# Antibody replacements against a bacterial DUF4160 domain-containing protein

Target sequence: MPTVLREKGYRFFFFSLDWQEPIHIHIERGDSYAKFWLNPISLARSKGFKSFELNEIYSIIESNQKLFEEKWHEHFSNKG

Starting antibody Fv, numbered sequentially along each chain: VH: EVQLVESGGGLIQPGGSLRLSCAASGLTISRDAMHWVRQAPGKGLEWVSVLWTEGDSYYADSVKGRFTISRNNSKNTLYLQMNSLRAEDTAIYYCARSINSYLDSWGQGTLVTVSS VL: DIQMTQSPSSVSASVGDRVTITCRASQGINSKVAWYQQKPGKAPQLLIYAASNLYSGVPPRFSGSGSGTDFTLTITSLQPEDFASYYCQQYYNFLSLTFGGGTKVEIK

Predicted structure:
Amino acid sequence: MPTVLREKGYRFFFFSLDWQEPIHIHIERGDSYAKFWLNPISLARSKGFKSFELNEIYSIIESNQKLFEEKWHEHFSNKG
Amino acid sequence: EVQLVESGGGLIQPGGSLRLSCAASGLTISRDAMHWVRQAPGKGLEWVSVLWTEGDSYYADSVKGRFTISRNNSKNTLYLQMNSLRAEDTAIYYCARSINSYLDSWGQGTLVTVSS
Amino acid sequence: DIQMTQSPSSVSASVGDRVTITCRASQGINSKVAWYQQKPGKAPQLLIYAASNLYSGVPPRFSGSGSGTDFTLTITSLQPEDFASYYCQQYYNFLSLTFGGGTKVEIK
Repeated sequence: MPTVLREKGYRFFFFSLDWQEPIHIHIERGDSYAKFWLNPISLARSKGFKSFELNEIYSIIESNQKLFEEKWHEHFSNKG
Repeated sequence: EVQLVESGGGLIQPGGSLRLSCAASGLTISRDAMHWVRQAPGKGLEWVSVLWTEGDSYYADSVKGRFTISRNNSKNTLYLQMNSLRAEDTAIYYCARSINSYLDSWGQGTLVTVSS
Repeated sequence: DIQMTQSPSSVSASVGDRVTITCRASQGINSKVAWYQQKPGKAPQLLIYAASNLYSGVPPRFSGSGSGTDFTLTITSLQPEDFASYYCQQYYNFLSLTFGGGTKVEIK
């Protein structure tokens, strides 16, 4: 599960079997978890995060969307 | 072509319950964020609720704890369960779809009237 | 919640007039504002997203502008079919959308 970015205590990462779904990113901090689609950026699901934390995560994803897309393609093209 | 068709509105007494339906065609309801927006007679638009693609829901404070948004993927239908209805819930209720959090497709609405 | 203060509440204008409607957010919203048209007895329809982008099929007499907290919808040559109510809406807080109070455009 490669880490793509760490910011404000959030860990942004991919799961190894994610290639079968549309492009997305997972987020964890402590026991809290979220999943966001990347194109377009949209919440998929969340557990434990408060609304202000999800808005903060959205802003980080928006600022790093190109990086996350590049890392997605690098990660899953290397698995083929 | 996206089409959203609401149903289930009607007259109900205060304290009652009602379930609205929104049948969708031209989109897969589980792949887009789905919303309810209401408009009291002669008033402006008020956002009510959103259901995100993998099941998380959020609500306006005015309805939180009383309304529940849900869907049935096999019927491609969105629902709004409204409990403990109040006179201020009287409105036309629209369902709407967003891809980028703005509402690009709207139904024609269903009227809910809450009065004695 | 992010408050959207829309003005004027109504305007009366003639065919061919330029109409300007403004919307002020209670905080910066990174141009995440949409504008909707609602004709009498009909559902709202999207006109503008991201402050200035025309939605597909919207006539070019409609335009949006603004940044930060101040946003504007302009109709450059009012037509009879533009008699409607107009609403701004922020989607910066995507977990709690909010609308402006609306502007009713009446054709003299």

Every structure and outcome here is computed, and none is measured in the laboratory.

## 1. Heavy W52F

Heavy W52, in CDR-H2, rests against target L43. Where does W52F land relative to the template, the best design so far?

Prediction: Above it, so it becomes the template. F52 keeps the L43 contact, while heavy N100 leaves target P40. The smaller ring may fit the leucine more comfortably.

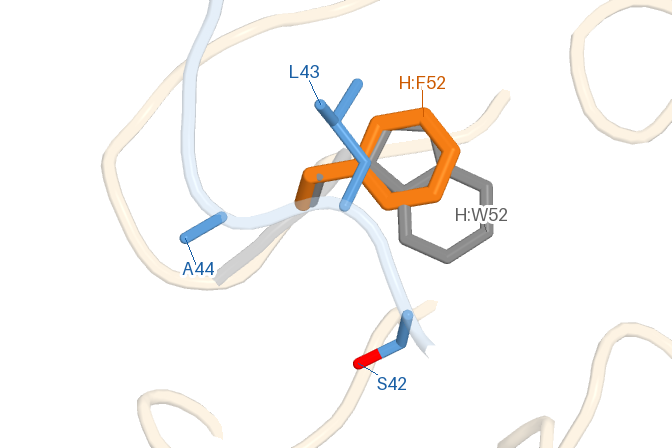
Heavy W52F near target L43, with the old side chain gray, the new one orange and target residues blue. Each close-up shows one of several predicted models, with close polar atoms joined by dashes; some don't hold up in repeat predictions, and the text doesn't count them.

## 2. Heavy E54D

Heavy E54, in CDR-H2, forms salt bridges with target K35 and R45 and a backbone hydrogen bond with A44, despite lying near the like-charged E21. Does E54D tighten or loosen binding?

Prediction: It loosens it greatly. The mutant has no reliable pose. Aspartate keeps the charge but is one carbon shorter, so reach may matter.

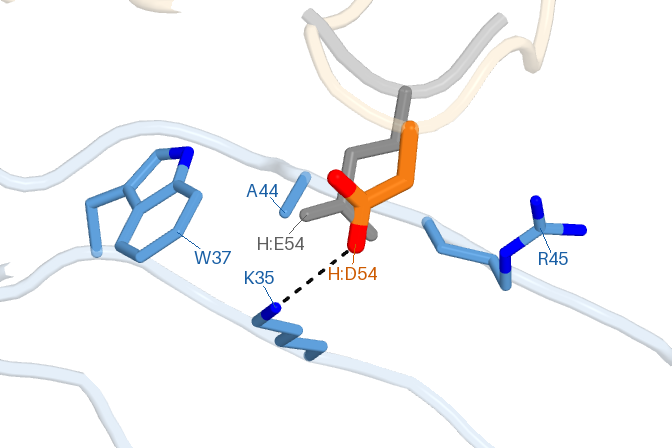
Heavy E54D with target K35, W37, A44 and R45.

## 3. Heavy E54W + light K32Y

Heavy E54 pairs with target K35 and R45, and light K32, in CDR-L1, with target E62. Would binding suffer if both became aromatic?

Prediction: Yes, severely. No dependable pose emerges. Losing salt bridges on both chains is a plausible cause, but the two effects cannot be separated.

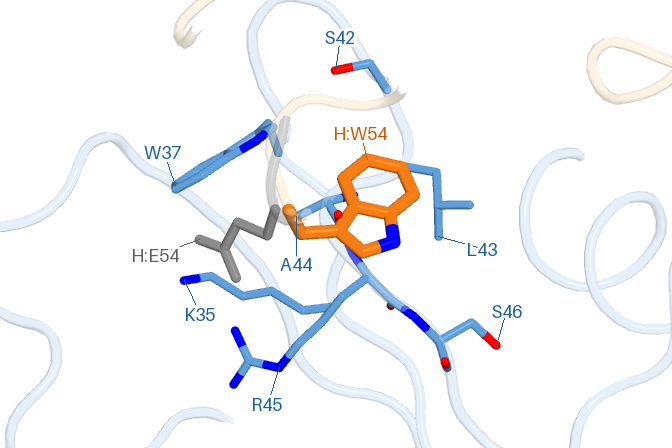
Heavy E54W, laid onto the template's pose, near target K35, W37 and R45.

## 4. Heavy T53S + E54Y

Heavy T53 hydrogen-bonds to target W37, next to the salt bridges of E54. Where does this mutant land?

Prediction: Far below the template. S53 keeps the W37 bond, and Y54 hydrogen-bonds to target K35 and lies against W37, A44 and R45. These neutral contacts may be poor substitutes for charge pairing.

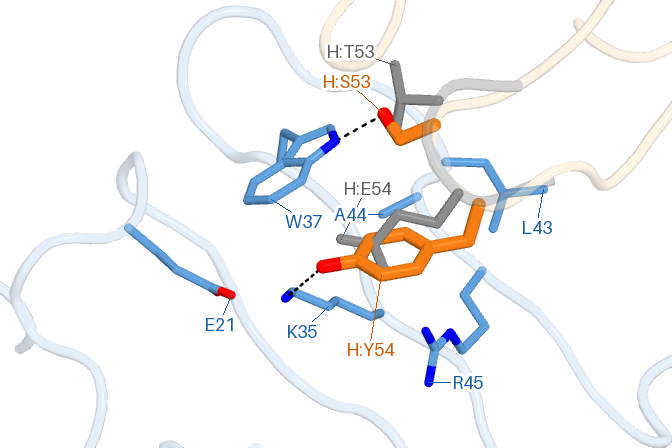
Heavy T53S + E54Y near target K35, W37, A44 and R45.

## 5. Heavy F52I

The ring of heavy F52 sits on target L43. With isoleucine there, is binding tighter or looser?

Prediction: Seemingly neither, and F52 stays. I52 touches target L43 and A44, while light-chain contacts shift a little. An aromatic ring appears not to be essential.

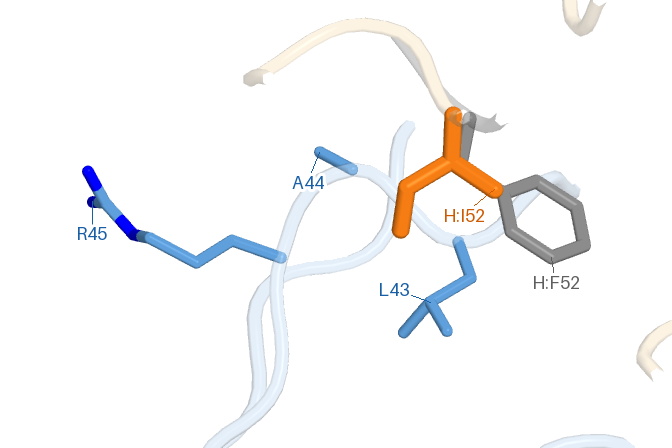
Heavy F52I with target L43, A44 and R45.

## 6. Heavy E54A

Alanine removes the carboxylate that heavy E54 offers target K35 and R45. Would binding suffer?

Prediction: Yes, greatly. A54 keeps the backbone bond to target A44 and still touches R45, but forms no salt bridge. This lone replacement points to the glutamate side chain itself as important.

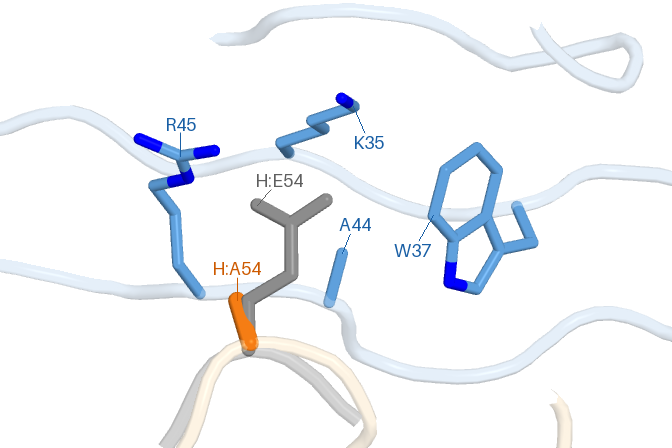
Heavy E54A with target K35, W37, A44 and R45.

## 7. Heavy D56P + light Y92K

Heavy D56, in CDR-H2, touches target R45 and hydrogen-bonds to the S46 backbone. Light Y92, in CDR-L3, only grazes target N55 and S59. Where does the pair land?

Prediction: Above the template, and both replacements carry forward. P56 gives up the hydrogen bond but lies along target L43, A44 and R45, while K92 remains peripheral. Proline may suit this strand and stiffen its own loop, though neither replacement is tested alone.

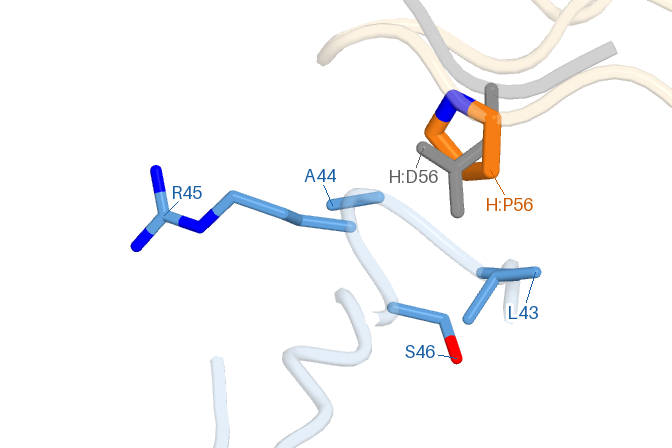
Heavy D56P beside target L43, A44, R45 and S46.

## 8. Heavy S57T + N100G

Heavy S57, in CDR-H2, has no lasting target contact. Heavy N100, in CDR-H3, hydrogen-bonds to target Y58 in the current template. Do these replacements tighten or loosen binding?

Prediction: They tighten it, giving a new template. T57 still makes no lasting contact, G100 brushes target P40 and I41, and heavy P56 now reaches S46. The loops may settle better, but the contacts do not show which replacement helps.

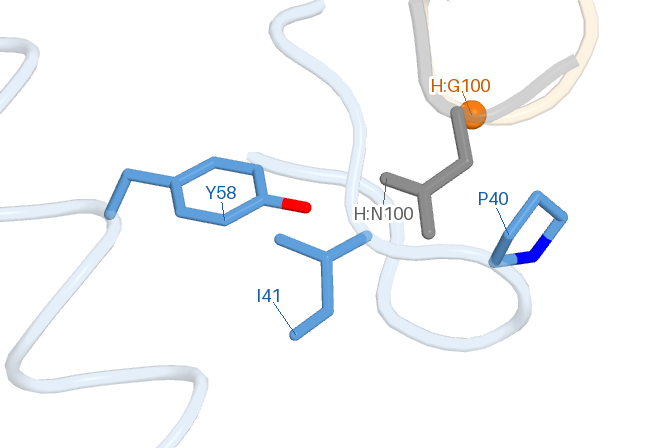
Heavy N100G near target P40, I41 and Y58.

## 9. Heavy F52L

Heavy F52 still leans on target L43. Would binding suffer with leucine in its place?

Prediction: Yes, severely. L52 keeps that contact, but heavy P56 loses target L43, A44 and S46. Since isoleucine is tolerated in an earlier template, the cause may be exact shape and its effect on the loop.

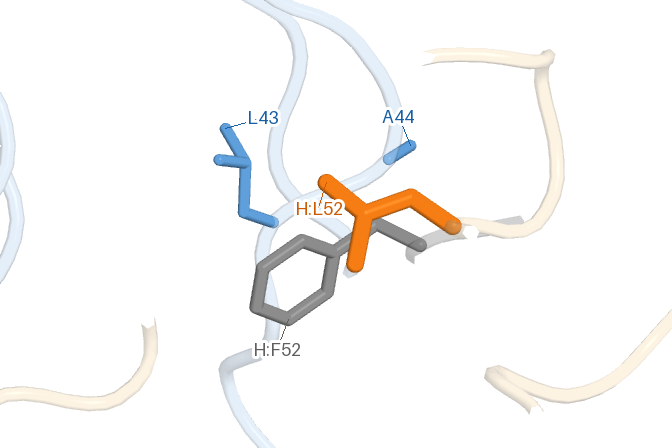
Heavy F52L with target L43 and A44.

## 10. Light L95F

Light L95, in CDR-L3, nestles against S51 and L54 of a target helix. Where does L95F land?

Prediction: Below the template. F95 also reaches target N55, but light N93 loses its hydrogen bond to that residue and light F94 loses contact with it. The larger ring probably crowds its neighbors.

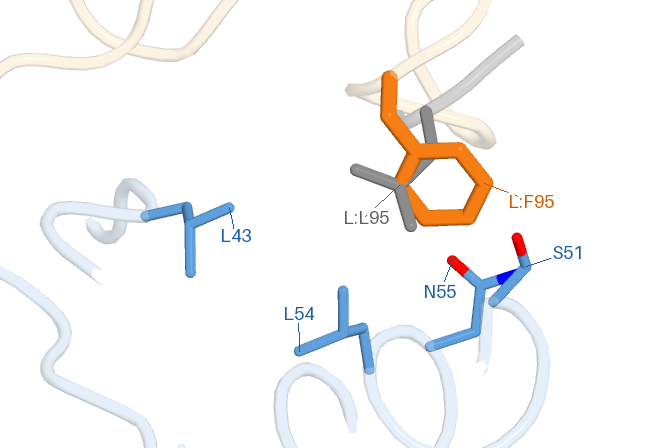
Light L95F with target L43, S51, L54 and N55.

## 11. Heavy F52W + E54Y

Heavy F52 touches target L43, and E54 now forms its salt bridge with K35 alone. Is binding tighter or looser with these larger side chains?

Prediction: Much looser. W52 stays on target L43, and Y54 lies against W37, A44 and R45 without pairing with K35. Lost charge may again contribute, as may the return to tryptophan.

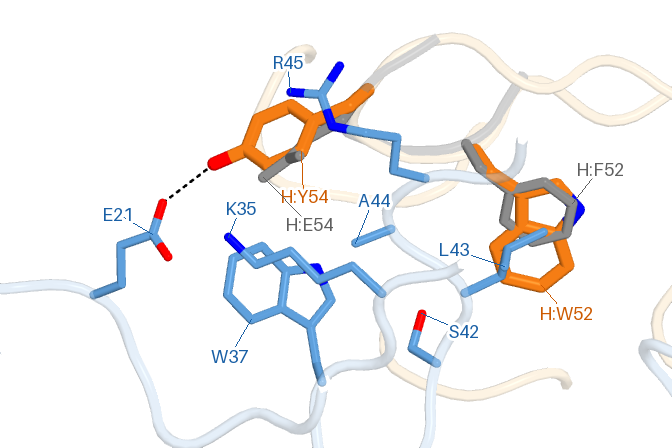
Heavy F52W + E54Y near target K35, W37, L43 and R45.

## 12. Heavy T53G + I99P

Heavy T53 supplies a hydrogen bond to target W37, while I99, in CDR-H3, skims target P40. Would binding suffer in this mutant?

Prediction: Yes. Both new residues barely meet the target, although heavy R31 gains contact with target P22 and W37. The missing hydroxyl is a plausible cause, but proline could also disturb CDR-H3.

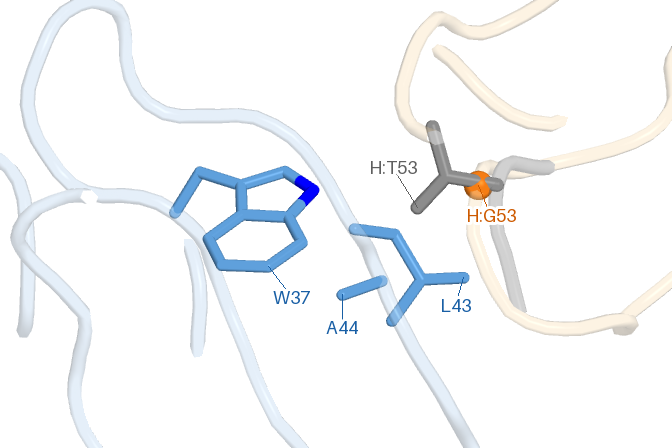
Heavy T53G near target W37, L43 and A44.

## 13. Heavy T53A + G100A

Heavy T53 bonds to target W37, and G100 lightly touches target P40 and I41. Where do two alanines land?

Prediction: Below the template. A53 cannot make the W37 bond. Heavy A100 and I99 settle against target P40, and the I99 backbone bonds to S42. These gains may not repay the lost hydroxyl, or position 100 may simply prefer glycine.

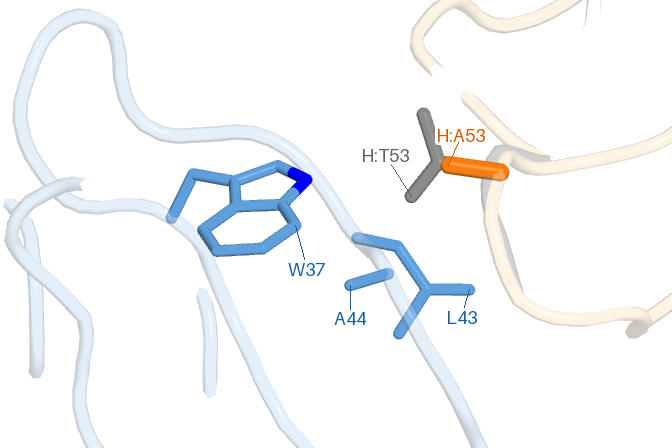
Heavy T53A near target W37, L43 and A44.

## 14. Heavy P56D + G100N

Heavy P56 spans target L43 through S46, and G100 sits at the edge of P40 and I41. Does restoring both starting residues tighten or loosen binding?

Prediction: It loosens it. D56 hydrogen-bonds to target S46 and touches R45 but leaves L43 and A44, while N100 meets P40. Heavy T57 and light K92 remain, which suggests that P56, G100 or both contribute to the earlier gains.

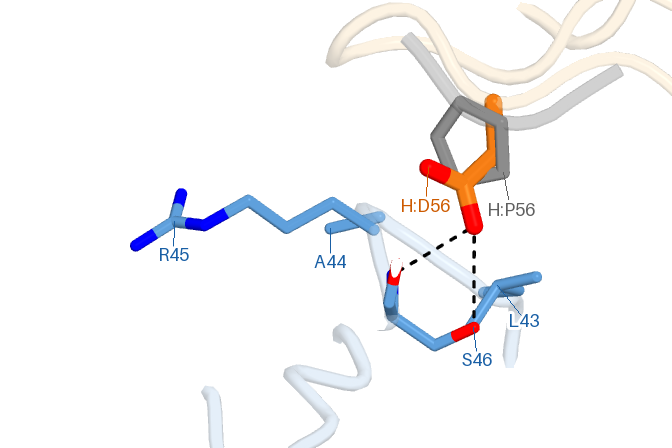
Heavy P56D beside target L43, A44, R45 and S46.

## 15. Heavy Y102R

Heavy Y102, in CDR-H3, has no consistent contact with the target. Would binding suffer with arginine?

Prediction: No, it holds about steady, and the template keeps Y102. R102 also stays clear of the target, which likely explains the tolerance.

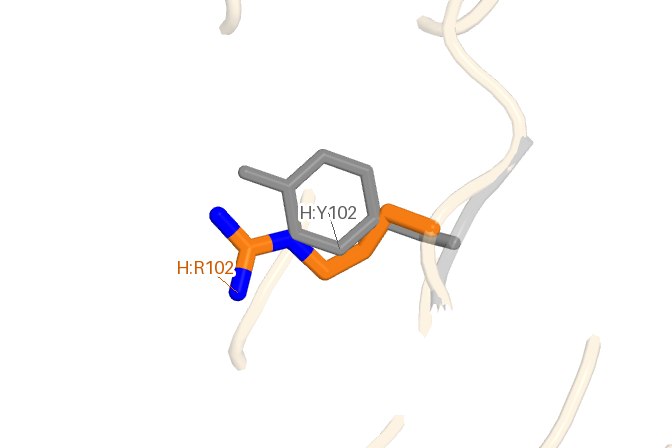
Heavy Y102R, with no target residue close enough to draw.

## 16. Heavy E54D + P56V

Heavy E54 pairs with target K35, and P56 covers target L43 through S46. Where does this mutant land?

Prediction: Far below the template. D54 keeps the K35 salt bridge and the A44 backbone bond, while V56 touches only L43. Valine's reduced coverage may hurt, but E54D also fares badly alone, so a salt bridge seems insufficient without glutamate's geometry.

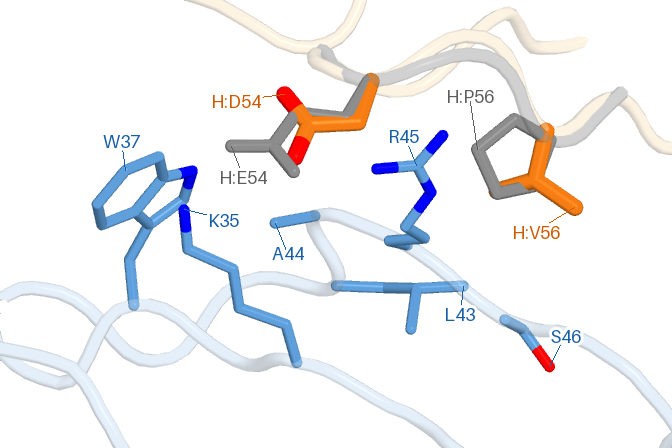
Heavy E54D + P56V near target K35, L43, A44 and R45.

## 17. Light F94S

Light F94, in CDR-L3, sits among target F36, L43, L54, N55 and Y58. Does serine tighten or loosen binding?

Prediction: It loosens it greatly. S94 only grazes target N55. A small polar side chain presumably leaves this largely hydrophobic patch unfilled.

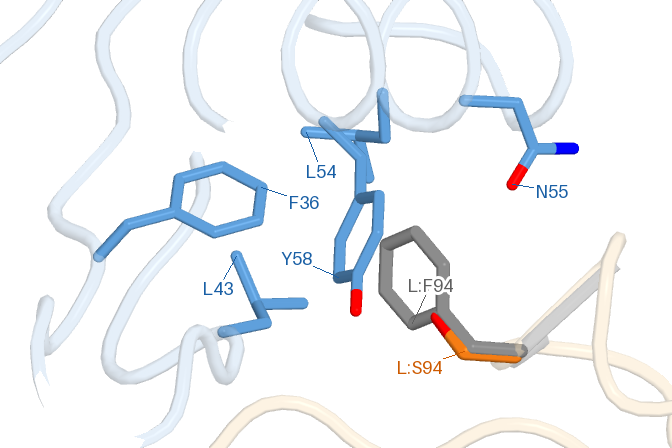
Light F94S with target F36, L43, L54, N55 and Y58.

## What the predictions favor

The best design is mutant 8, carrying heavy W52F + D56P + S57T + N100G and light Y92K. It is predicted to bind far better than the start, with a confidently modelled interface.

Final sequence: VH: EVQLVESGGGLIQPGGSLRLSCAASGLTISRDAMHWVRQAPGKGLEWVSVLFTEGPTYYADSVKGRFTISRNNSKNTLYLQMNSLRAEDTAIYYCARSIGSYLDSWGQGTLVTVSS VL: DIQMTQSPSSVSASVGDRVTITCRASQGINSKVAWYQQKPGKAPQLLIYAASNLYSGVPPRFSGSGSGTDFTLTITSLQPEDFASYYCQQYKNFLSLTFGGGTKVEIK

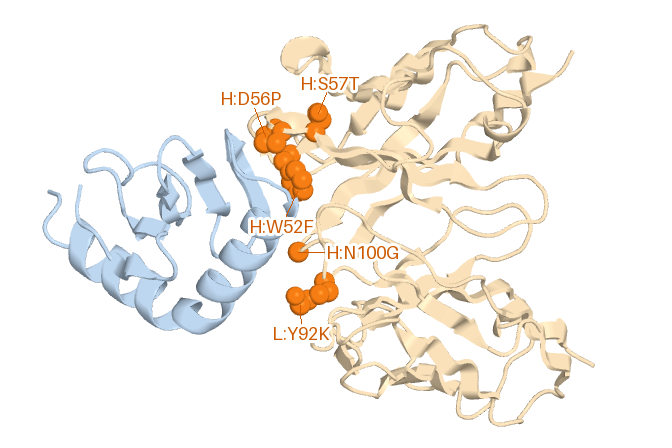
The final complex, with the target pale blue, the binder pale orange and side chains that differ from the start as orange spheres.

Along the target's strands, the predictions favor glutamate at heavy 54, paired with target K35 and lying against R45. They also favor phenylalanine at heavy 52 on target L43, with isoleucine comparable in an earlier template. A hydroxyl at heavy 53 for target W37, proline at heavy 56 and glycine at heavy 100 look useful, though that evidence comes from paired replacements.

Along the target's helix, they favor a large hydrophobic ring at light 94 and leucine at light 95. Light N93 bonds to target N55 and light K32 pairs with target E62, but neither is tested alone.

The predictions argue against shortening or neutralizing heavy E54, placing leucine at heavy 52, shrinking light F94 to serine or enlarging light L95 to phenylalanine. New contacts do not guarantee better predicted binding, especially when they displace existing ones.